Client: The target is the regulatory protein RecX from Aureicoccus marinus: MTFNRPTYTLEEALKKAENYCAYQERCHQEVRQKLIEMRMIPEAIDHILGHLIAEGYLNEGRFTEQFVLGKFRHKGWGKNRLRQELKQRDISGLAIDRALREIDLEEYQATFHQWVEKLWRQSTGKPQANRLQKLKDGLRYRGWEPEWIYEALGDKMKS

My starting design is a 64-residue minibinder: MESPLEELLEELIKLLEEGKSLKYLRRFVRKKYGDDSPTSQRILFRYLMREIKSDKRYRKYFEE

In silico complex, binder last:
């Protein structure tokens, strides 16, 4: 059985991986998958990953921090959702915990309340029970703390 | 002018020539890349050791 030649030489694959990382922040899982699609063998993949890390093209800590802040600020994801999504990307618990600790506590609380008000306004005109259920579901979906969700629901019930 | 990789390799080789152990180099890399994940640090250290070992001049530091 003759070996199939890889689509790319090691040097070509390295250059493509560099460009892939330069285009946007990547996690290890994304880069590994890209290299698998290029038919690189495991030893070449490990070599390319090491090179990318050494040259600064790839940094799982930097990816994790950017992911956390971006999703938190733009999607309104709380820490439970952020942790779940990062675990799915095979990011270590230590890297996840470090990135989550970088969220400013005051900004975290303010963002929660902003999303409470945003979701509440989206259900304007509906019966109160429907509005409370939509608010609960939206906040749970985004992974906010249950204690905070219950407090927010209680506040809306009293108004 | 030098790439981050070239600078790092030069630092590690200097440490080896000063008599530092491979265990010391592992801690050095781990501290220098402390903002990265443990997974990244492990992959990086293995890569750096292979790069140094590939040069015949430094292979002696990897003999058991």
């Amino acid at each position: 059985m003759t070996f199939n030649r890889p689509t790319y030489t090691l040097e070509e694959a390295l250059k493509k991986a560099e460009n892939y990382c330069a285009y946007q922040e990547r996690c290890h899982q994304e880069v590994r998958q890209k290299l698998i699609e290029m038919r690189m063998i495991p030893e070449a993949i490990d070599h390319i990953l090491g090179h990318l890390i050494a040259e600064g093209y790839l940094n799982e800590g930097r990816f994790t921090e950017q992911f956390v802040l971006g999703k938190f600020r733009h999607k309104g994801w709380g820490k439970n959702r952020l942790r779940q999504e990062l675990k799915q990307r095979d990011i270590s618990g230590l890297a996840i915990d470090r990135a989550l600790r970088e969220i400013d506590l005051e900004e975290y609380q303010a963002t929660f309340h902003q999303w409470v008000e945003k979701l509440w306004r989206q259900s304007t005109g509906k019966p109160q029970a429907n509005r409370l259920q939509k608010l609960k579901d939206g906040l749970r979906y985004r992974g906010w703390e249950p204690e905070w969700i219950y407090e927010a629901l209680g506040d809306k019930m009293k108004s | 002018m030098e790439s981050p990789l070239e600078e790092l390799l030069e630092e590690l080789i200097k440490l080896l020539e000063e008599g530092k152990s491979l265990k010391y180099l592992r801690r050095f890399v781990r501290k220098k890349y402390g903002d990265d994940s443990p997974t990244s640090q492990r992959i990086l250290f293995r890569y750096l050791m292979r790069e140094i070992k590939s040069d015949k001049r430094y292979r002696k530091y990897f003999e058991e």

How does it sit?

Consultant: Every structure and effect here comes from structure prediction, with no binding measurements behind it. The binder's third helix lays Ile43, Leu44 and Tyr47 along a target helix that includes Gly50, His51, Ile53 and Ala54. Near the binder's N-terminus, Ser3, Pro4 and Leu5 meet target Glu55. The loop before the third helix reaches target Asn59, Glu60, Gly61 and Arg98, and binder Ser40 hydrogen-bonds to target His28. This design is our initial template, the best so far, against which a mutant is judged.

Client: What happens with D35E and R50N?

Consultant: The modelled interface deteriorates. In the binder's loop, Asp35 only grazes the target, whereas the longer Glu35 forms a salt bridge with target Arg98 and a backbone hydrogen bond to Ser92. In the third helix, Asn50 gives up a faint contact with target His47. Binder Asp36, Ser37 and Ser40 lose hydrogen bonds, which may outweigh the gains.

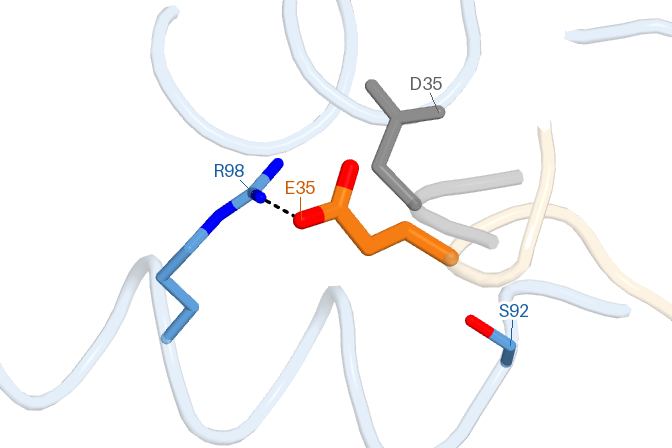
D35E beside target Ser92 and Arg98, with the old binder laid onto the new pose, the old side chain gray, the new one orange and target residues blue. The close-ups each come from a single predicted structure, whose polar contacts are dashed; only those that persist from model to model count as bonds in the text.

Client: And Y33A with D36Q, both in that loop?

Consultant: They are predicted to destabilize the complex. Tyr33 rests on target Ile53 and hydrogen-bonds to the Ala54 backbone; alanine does neither. Gln36 reaches Ile53 and bonds to the backbone of target Leu58 and Glu60, where Asp36 uses Glu60 and Gly61. Losing the ring may be the cost, but the changes aren't separated.

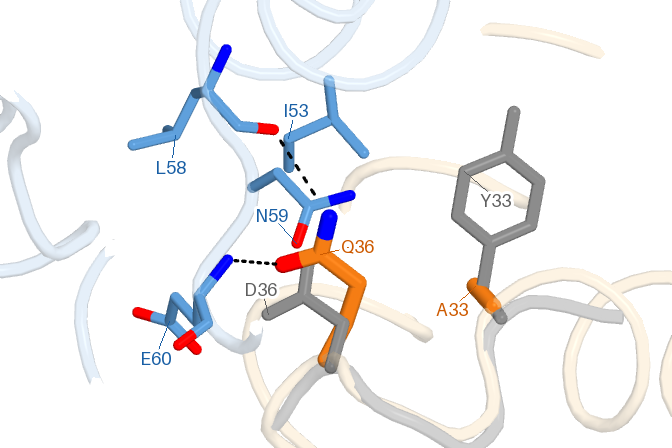
D36Q and Y33A with target Ile53, Leu58, Asn59 and Glu60, the old binder laid onto the new pose.

Client: What about L5Y, in the first helix?

Consultant: The modelled interface deteriorates sharply. Tyrosine touches target Ala54 and Glu55 just as leucine does, but binder Pro4 leaves Glu55 and Ser40 loses its bond to target His28. The rigid ring perhaps shifts how the binder sits.

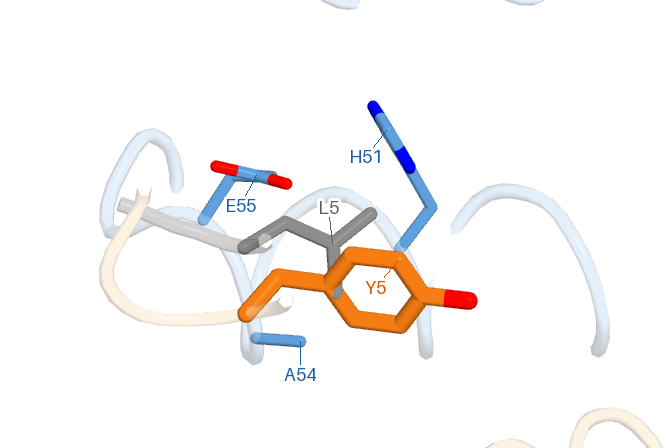
L5Y with target His51, Ala54 and Glu55.

Client: How do S3N and P38L fare?

Consultant: The pair is predicted to destabilize the complex. Near the N-terminus, Asn3 fails to keep serine's hydrogen bond to target Glu55. At the start of the third helix, Leu38 drops proline's contact with target Leu94. New salt bridges from binder Arg46 and Arg50 to target Asp46 apparently don't compensate.

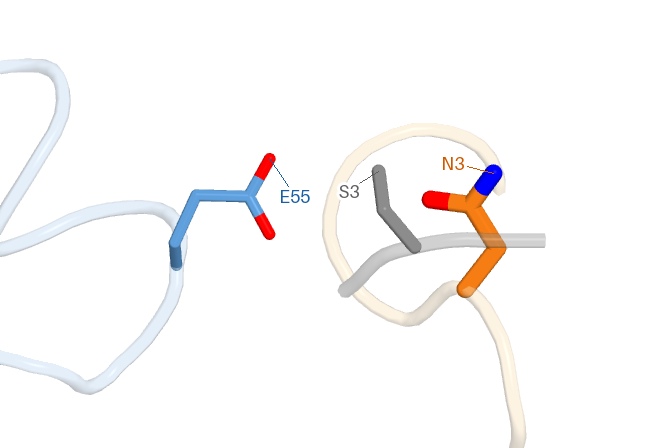
S3N beside target Glu55.

Client: And S40N, early in the third helix?

Consultant: A large destabilization of the complex is predicted. Serine's hydrogen bond to target His28 goes, and asparagine lies against target Ile53 instead. A polar amide may be poorly satisfied beside that hydrocarbon side chain.

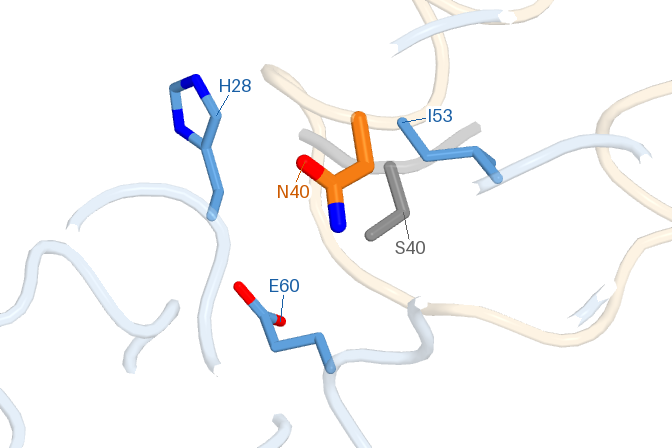
S40N with target His28, Ile53 and Glu60.

Client: What does L44F do, one turn along?

Consultant: The modelled interface deteriorates greatly. Phenylalanine retains leucine's contacts with target Ile53 and Ala54, but binder Ser3, Pro4 and Leu5 all lose hold of target Glu55. I infer that the larger side chain displaces the binder's N-terminal end.

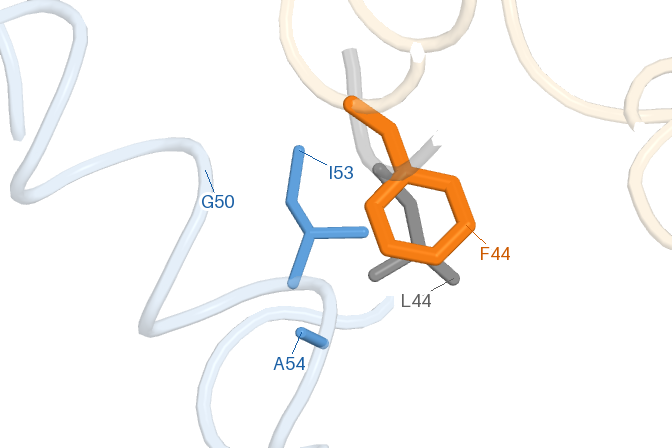
L44F with target Gly50, Ile53 and Ala54.

Client: And L44A together with E51D?

Consultant: That is predicted to destabilize the complex severely. No reliable binding arrangement emerges, so there are no new contacts to describe. Alanine removes most of the side chain that covers target Ile53 and Ala54. Binder Glu51, further down the helix, only brushes target His47, so I suspect position 44.

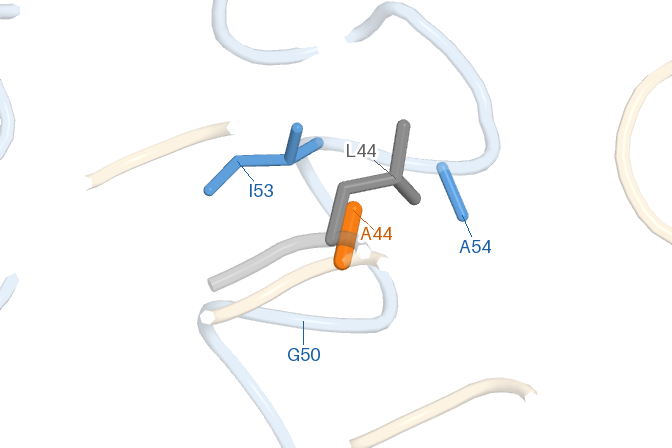
L44A with target Gly50, Ile53 and Ala54.

Client: What about L44G alone?

Consultant: Again the modelled interface deteriorates drastically, and the binder's placement is uncertain. This time a single change is enough. Glycine offers target Ile53 and Ala54 no side chain and tends to loosen helices. Along with the phenylalanine result, this suggests a site suited to leucine's size.

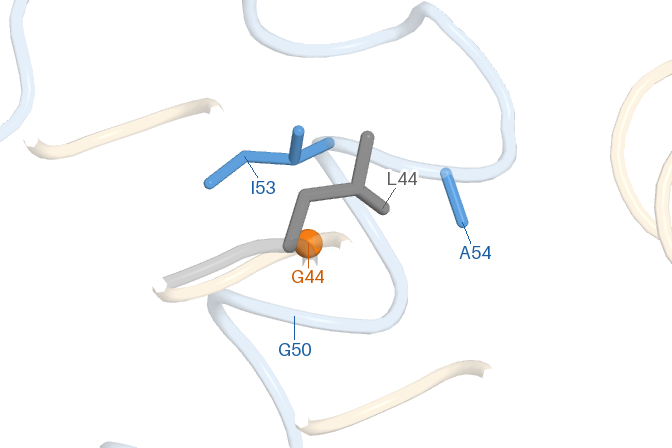
L44G with target Gly50, Ile53 and Ala54.

Client: Suppose L44F is combined with L5A?

Consultant: The mutant is predicted to destabilize the complex, though less than L44F alone. Phe44 still covers target Ile53 and Ala54, while Ala5 keeps only Ala54, and binder Ser3 and Pro4 again lose target Glu55. A smaller residue at position 5 may leave the ring some room.

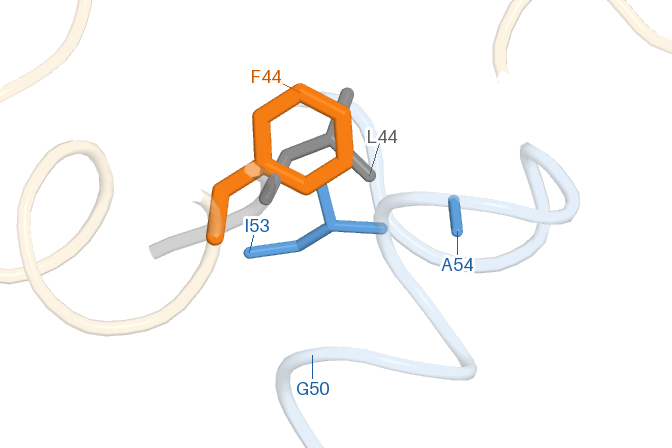
L44F, in the double mutant, with target Gly50, Ile53 and Ala54.

Client: What comes of L5M with Y47F?

Consultant: The modelled interface improves greatly, and this mutant becomes the template. Met5 keeps leucine's contacts with target Ala54 and Glu55, extends to His51, and forms a backbone-to-backbone hydrogen bond with Ala54. Phe47 gives up tyrosine's hydrogen bond to target His51 but still covers His47, Gly50, His51 and Ala54. Flexible methionine may settle more closely, and the ring may suffice without its hydroxyl, but neither change can be credited separately.

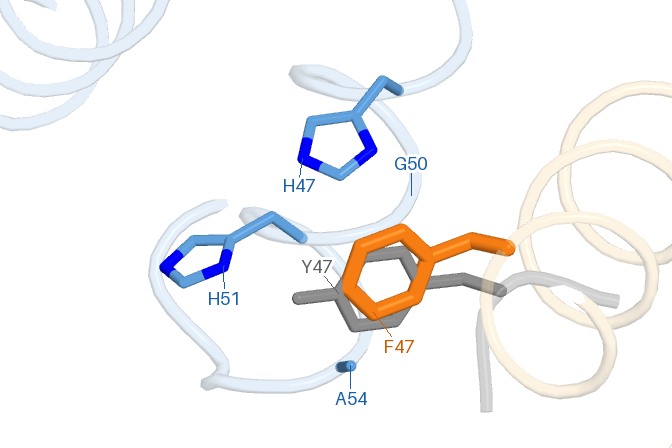
Y47F with target His47, Gly50, His51 and Ala54.

Client: From there, what about R46I and L48F in the third helix?

Consultant: They are predicted to destabilize the complex strongly. Neither arginine nor isoleucine at binder position 46 holds a lasting contact. Phe48 presses on target Ala54, which leucine hardly reaches, while binder Met5 loses its backbone bond to that residue. Crowding around Ala54 is one possible cause.

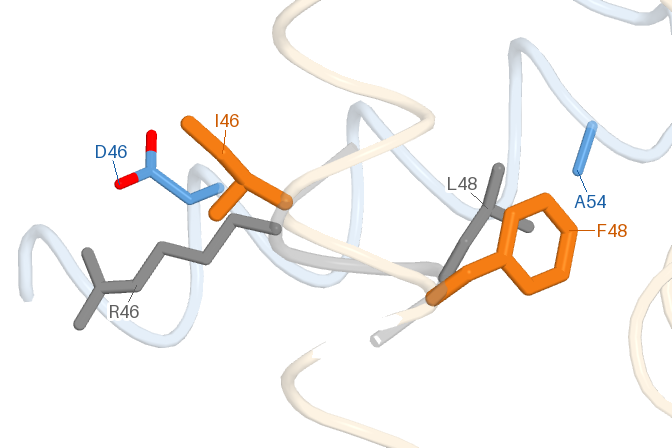
L48F and R46I with target Asp46 and Ala54.

Client: And M5A with D35L?

Consultant: Here the modelled interface deteriorates markedly. Ala5 stays on target Ala54 and Glu55 but loses methionine's reach to His51 and the backbone bond. In this template, binder Asp35 has a salt bridge to target Arg98 and a backbone hydrogen bond to Ser92; uncharged Leu35 keeps neither. Either change could be responsible.

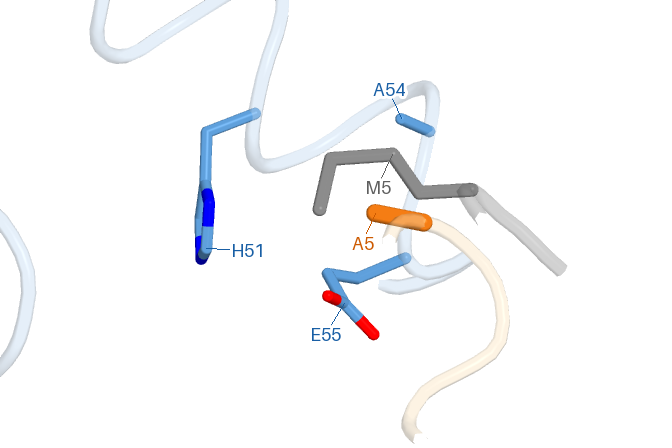
M5A with target His51, Ala54 and Glu55.

Client: What is the effect of D36H, in the loop?

Consultant: It is predicted to stabilize the complex, so His36 joins Met5 and Phe47 in the template. Asp36 puts a negative charge close to target Glu60. Histidine removes that pairing, lies against target Ile53, Asn59 and Glu60, and hydrogen-bonds to the Glu60 backbone. Relief of repulsion and broader packing probably both help. Binder Ser37 also gains a hydrogen bond to target His28, while losing one to Glu60.

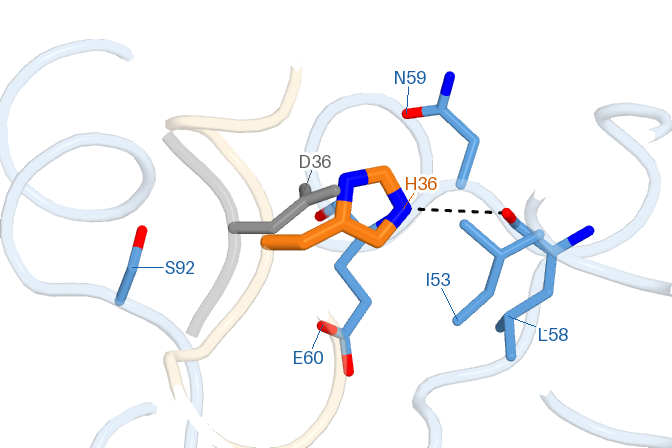
D36H with target Ile53, Leu58, Asn59, Glu60 and Ser92.

Client: And S40H?

Consultant: The modelled interface deteriorates substantially. Ser40 now hydrogen-bonds to target Glu60. Histidine instead touches and bonds to target His28, while binder Ser37 and Thr39 lose their contacts there. The ring seems to take His28 at its neighbours' expense.

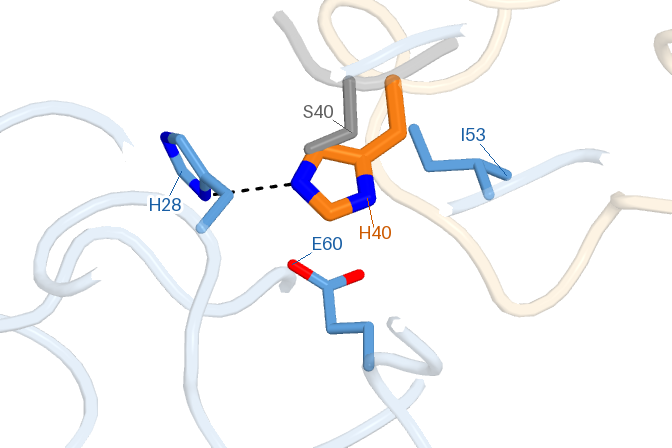
S40H with target His28, Ile53 and Glu60.

Client: How about S40L?

Consultant: The predicted stability is about unchanged, and the template keeps serine. Leucine trades the hydrogen bond for packing against target His28, Ile53 and Glu60, while binder Ser37 loses contacts. Nonpolar packing may offset those losses, so size alone doesn't explain the asparagine and histidine results.

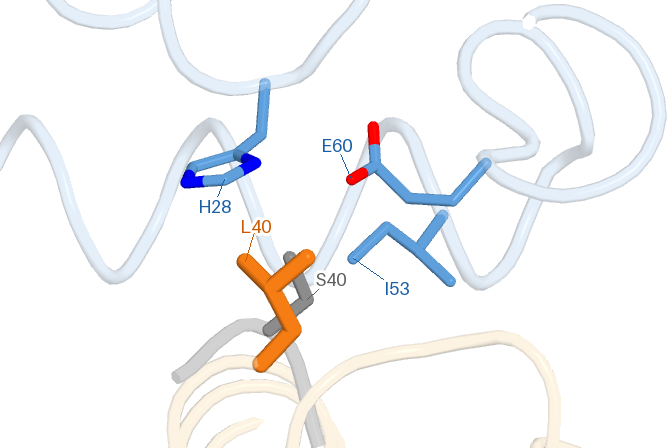
S40L with target His28, Ile53 and Glu60.

Client: What does F47G do?

Consultant: It is predicted to destabilize the complex greatly. Phenylalanine spans target His47, Gly50, His51 and Ala54, whereas glycine merely skims target Asp46. Binder Met5 and His36 lose contacts too. Target Gly50 has no side chain, which likely leaves a hollow that the ring fills.

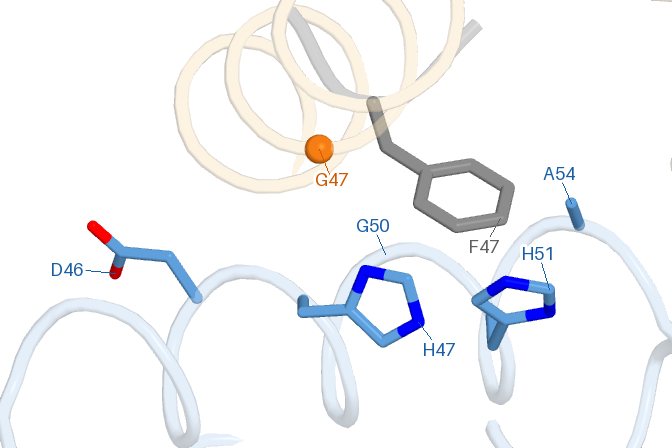
F47G with target Asp46, His47, Gly50, His51 and Ala54.

Client: And D35L with S37R, in the loop?

Consultant: The modelled interface deteriorates steeply. Leu35 again forfeits the links to target Ser92 and Arg98. Arg37 makes a salt bridge with target Asp90 but loses serine's hydrogen bonds to His28 and Glu60, and binder His36 comes away from target Ile53, Asn59 and Glu60. One new salt bridge seems a poor exchange for that network.

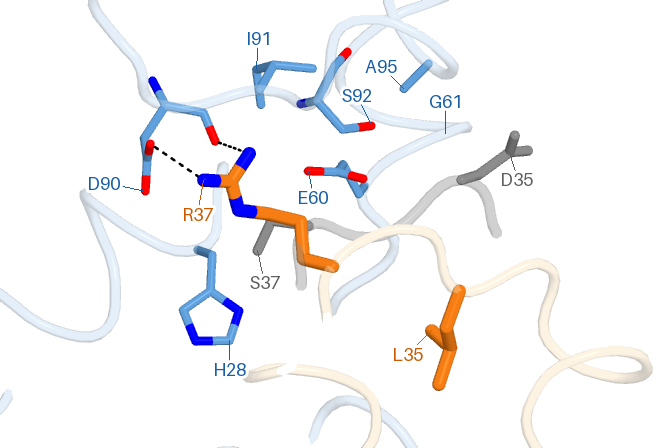
S37R and D35L with target His28, Glu60, Gly61, Asp90, Ile91, Ser92 and Ala95.

Client: What about D35E by itself?

Consultant: The modelled interface holds level, so aspartate stays. Glutamate preserves the links to target Arg98 and Ser92, and its added packing on Leu94, Ala95 and Arg98 brings no clear benefit. Either acid appears to serve. That hints at R50N as the earlier pair's problem, though the template differs.

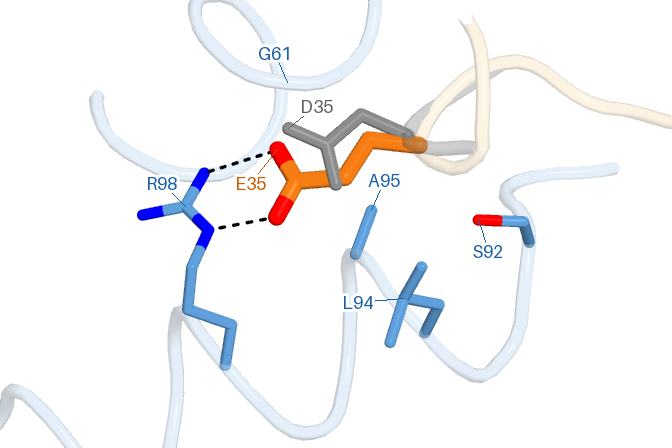
D35E with target Gly61, Ser92, Leu94, Ala95 and Arg98.

Client: Which design is best overall?

Consultant: The one carrying L5M, D36H and Y47F. Its interface is confidently modelled and is predicted to be far better than the starting one: MESPMEELLEELIKLLEEGKSLKYLRRFVRKKYGDHSPTSQRILFRFLMREIKSDKRYRKYFEE

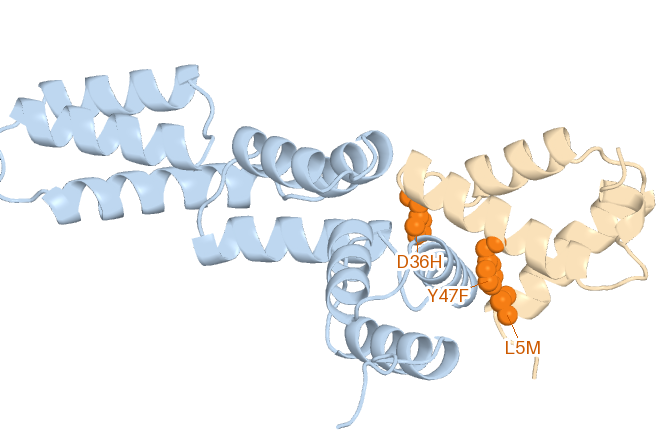
The final complex, with the target pale blue, the binder pale orange and side chains that differ from the start as orange spheres.

Client: So what does this target want from a binder?

Consultant: The predictions favor close nonpolar cover of the target helix from His47 to Ala54. On the binder, that means leucine at 44 against target Ile53 and Ala54, and an aromatic ring at 47 over target Gly50. Phenylalanine there, together with methionine at 5, gives the largest gain, while binder Ser3 and Pro4 hold target Glu55.

In the binder's loop, they favor histidine over aspartate at 36, near target Glu60, and accept either acid at 35, facing target Arg98. Tyr33 and Ser37 are worth keeping, although that evidence comes from paired changes. Position 40 accepts serine or leucine.

They argue against glycine at binder positions 44 and 47, tyrosine at 5, phenylalanine at 44, and asparagine or histidine at 40. Less certainly, they disfavor losing the charge at 35 or adding bulk at 48. A new contact is worth little in these models if it displaces those around it.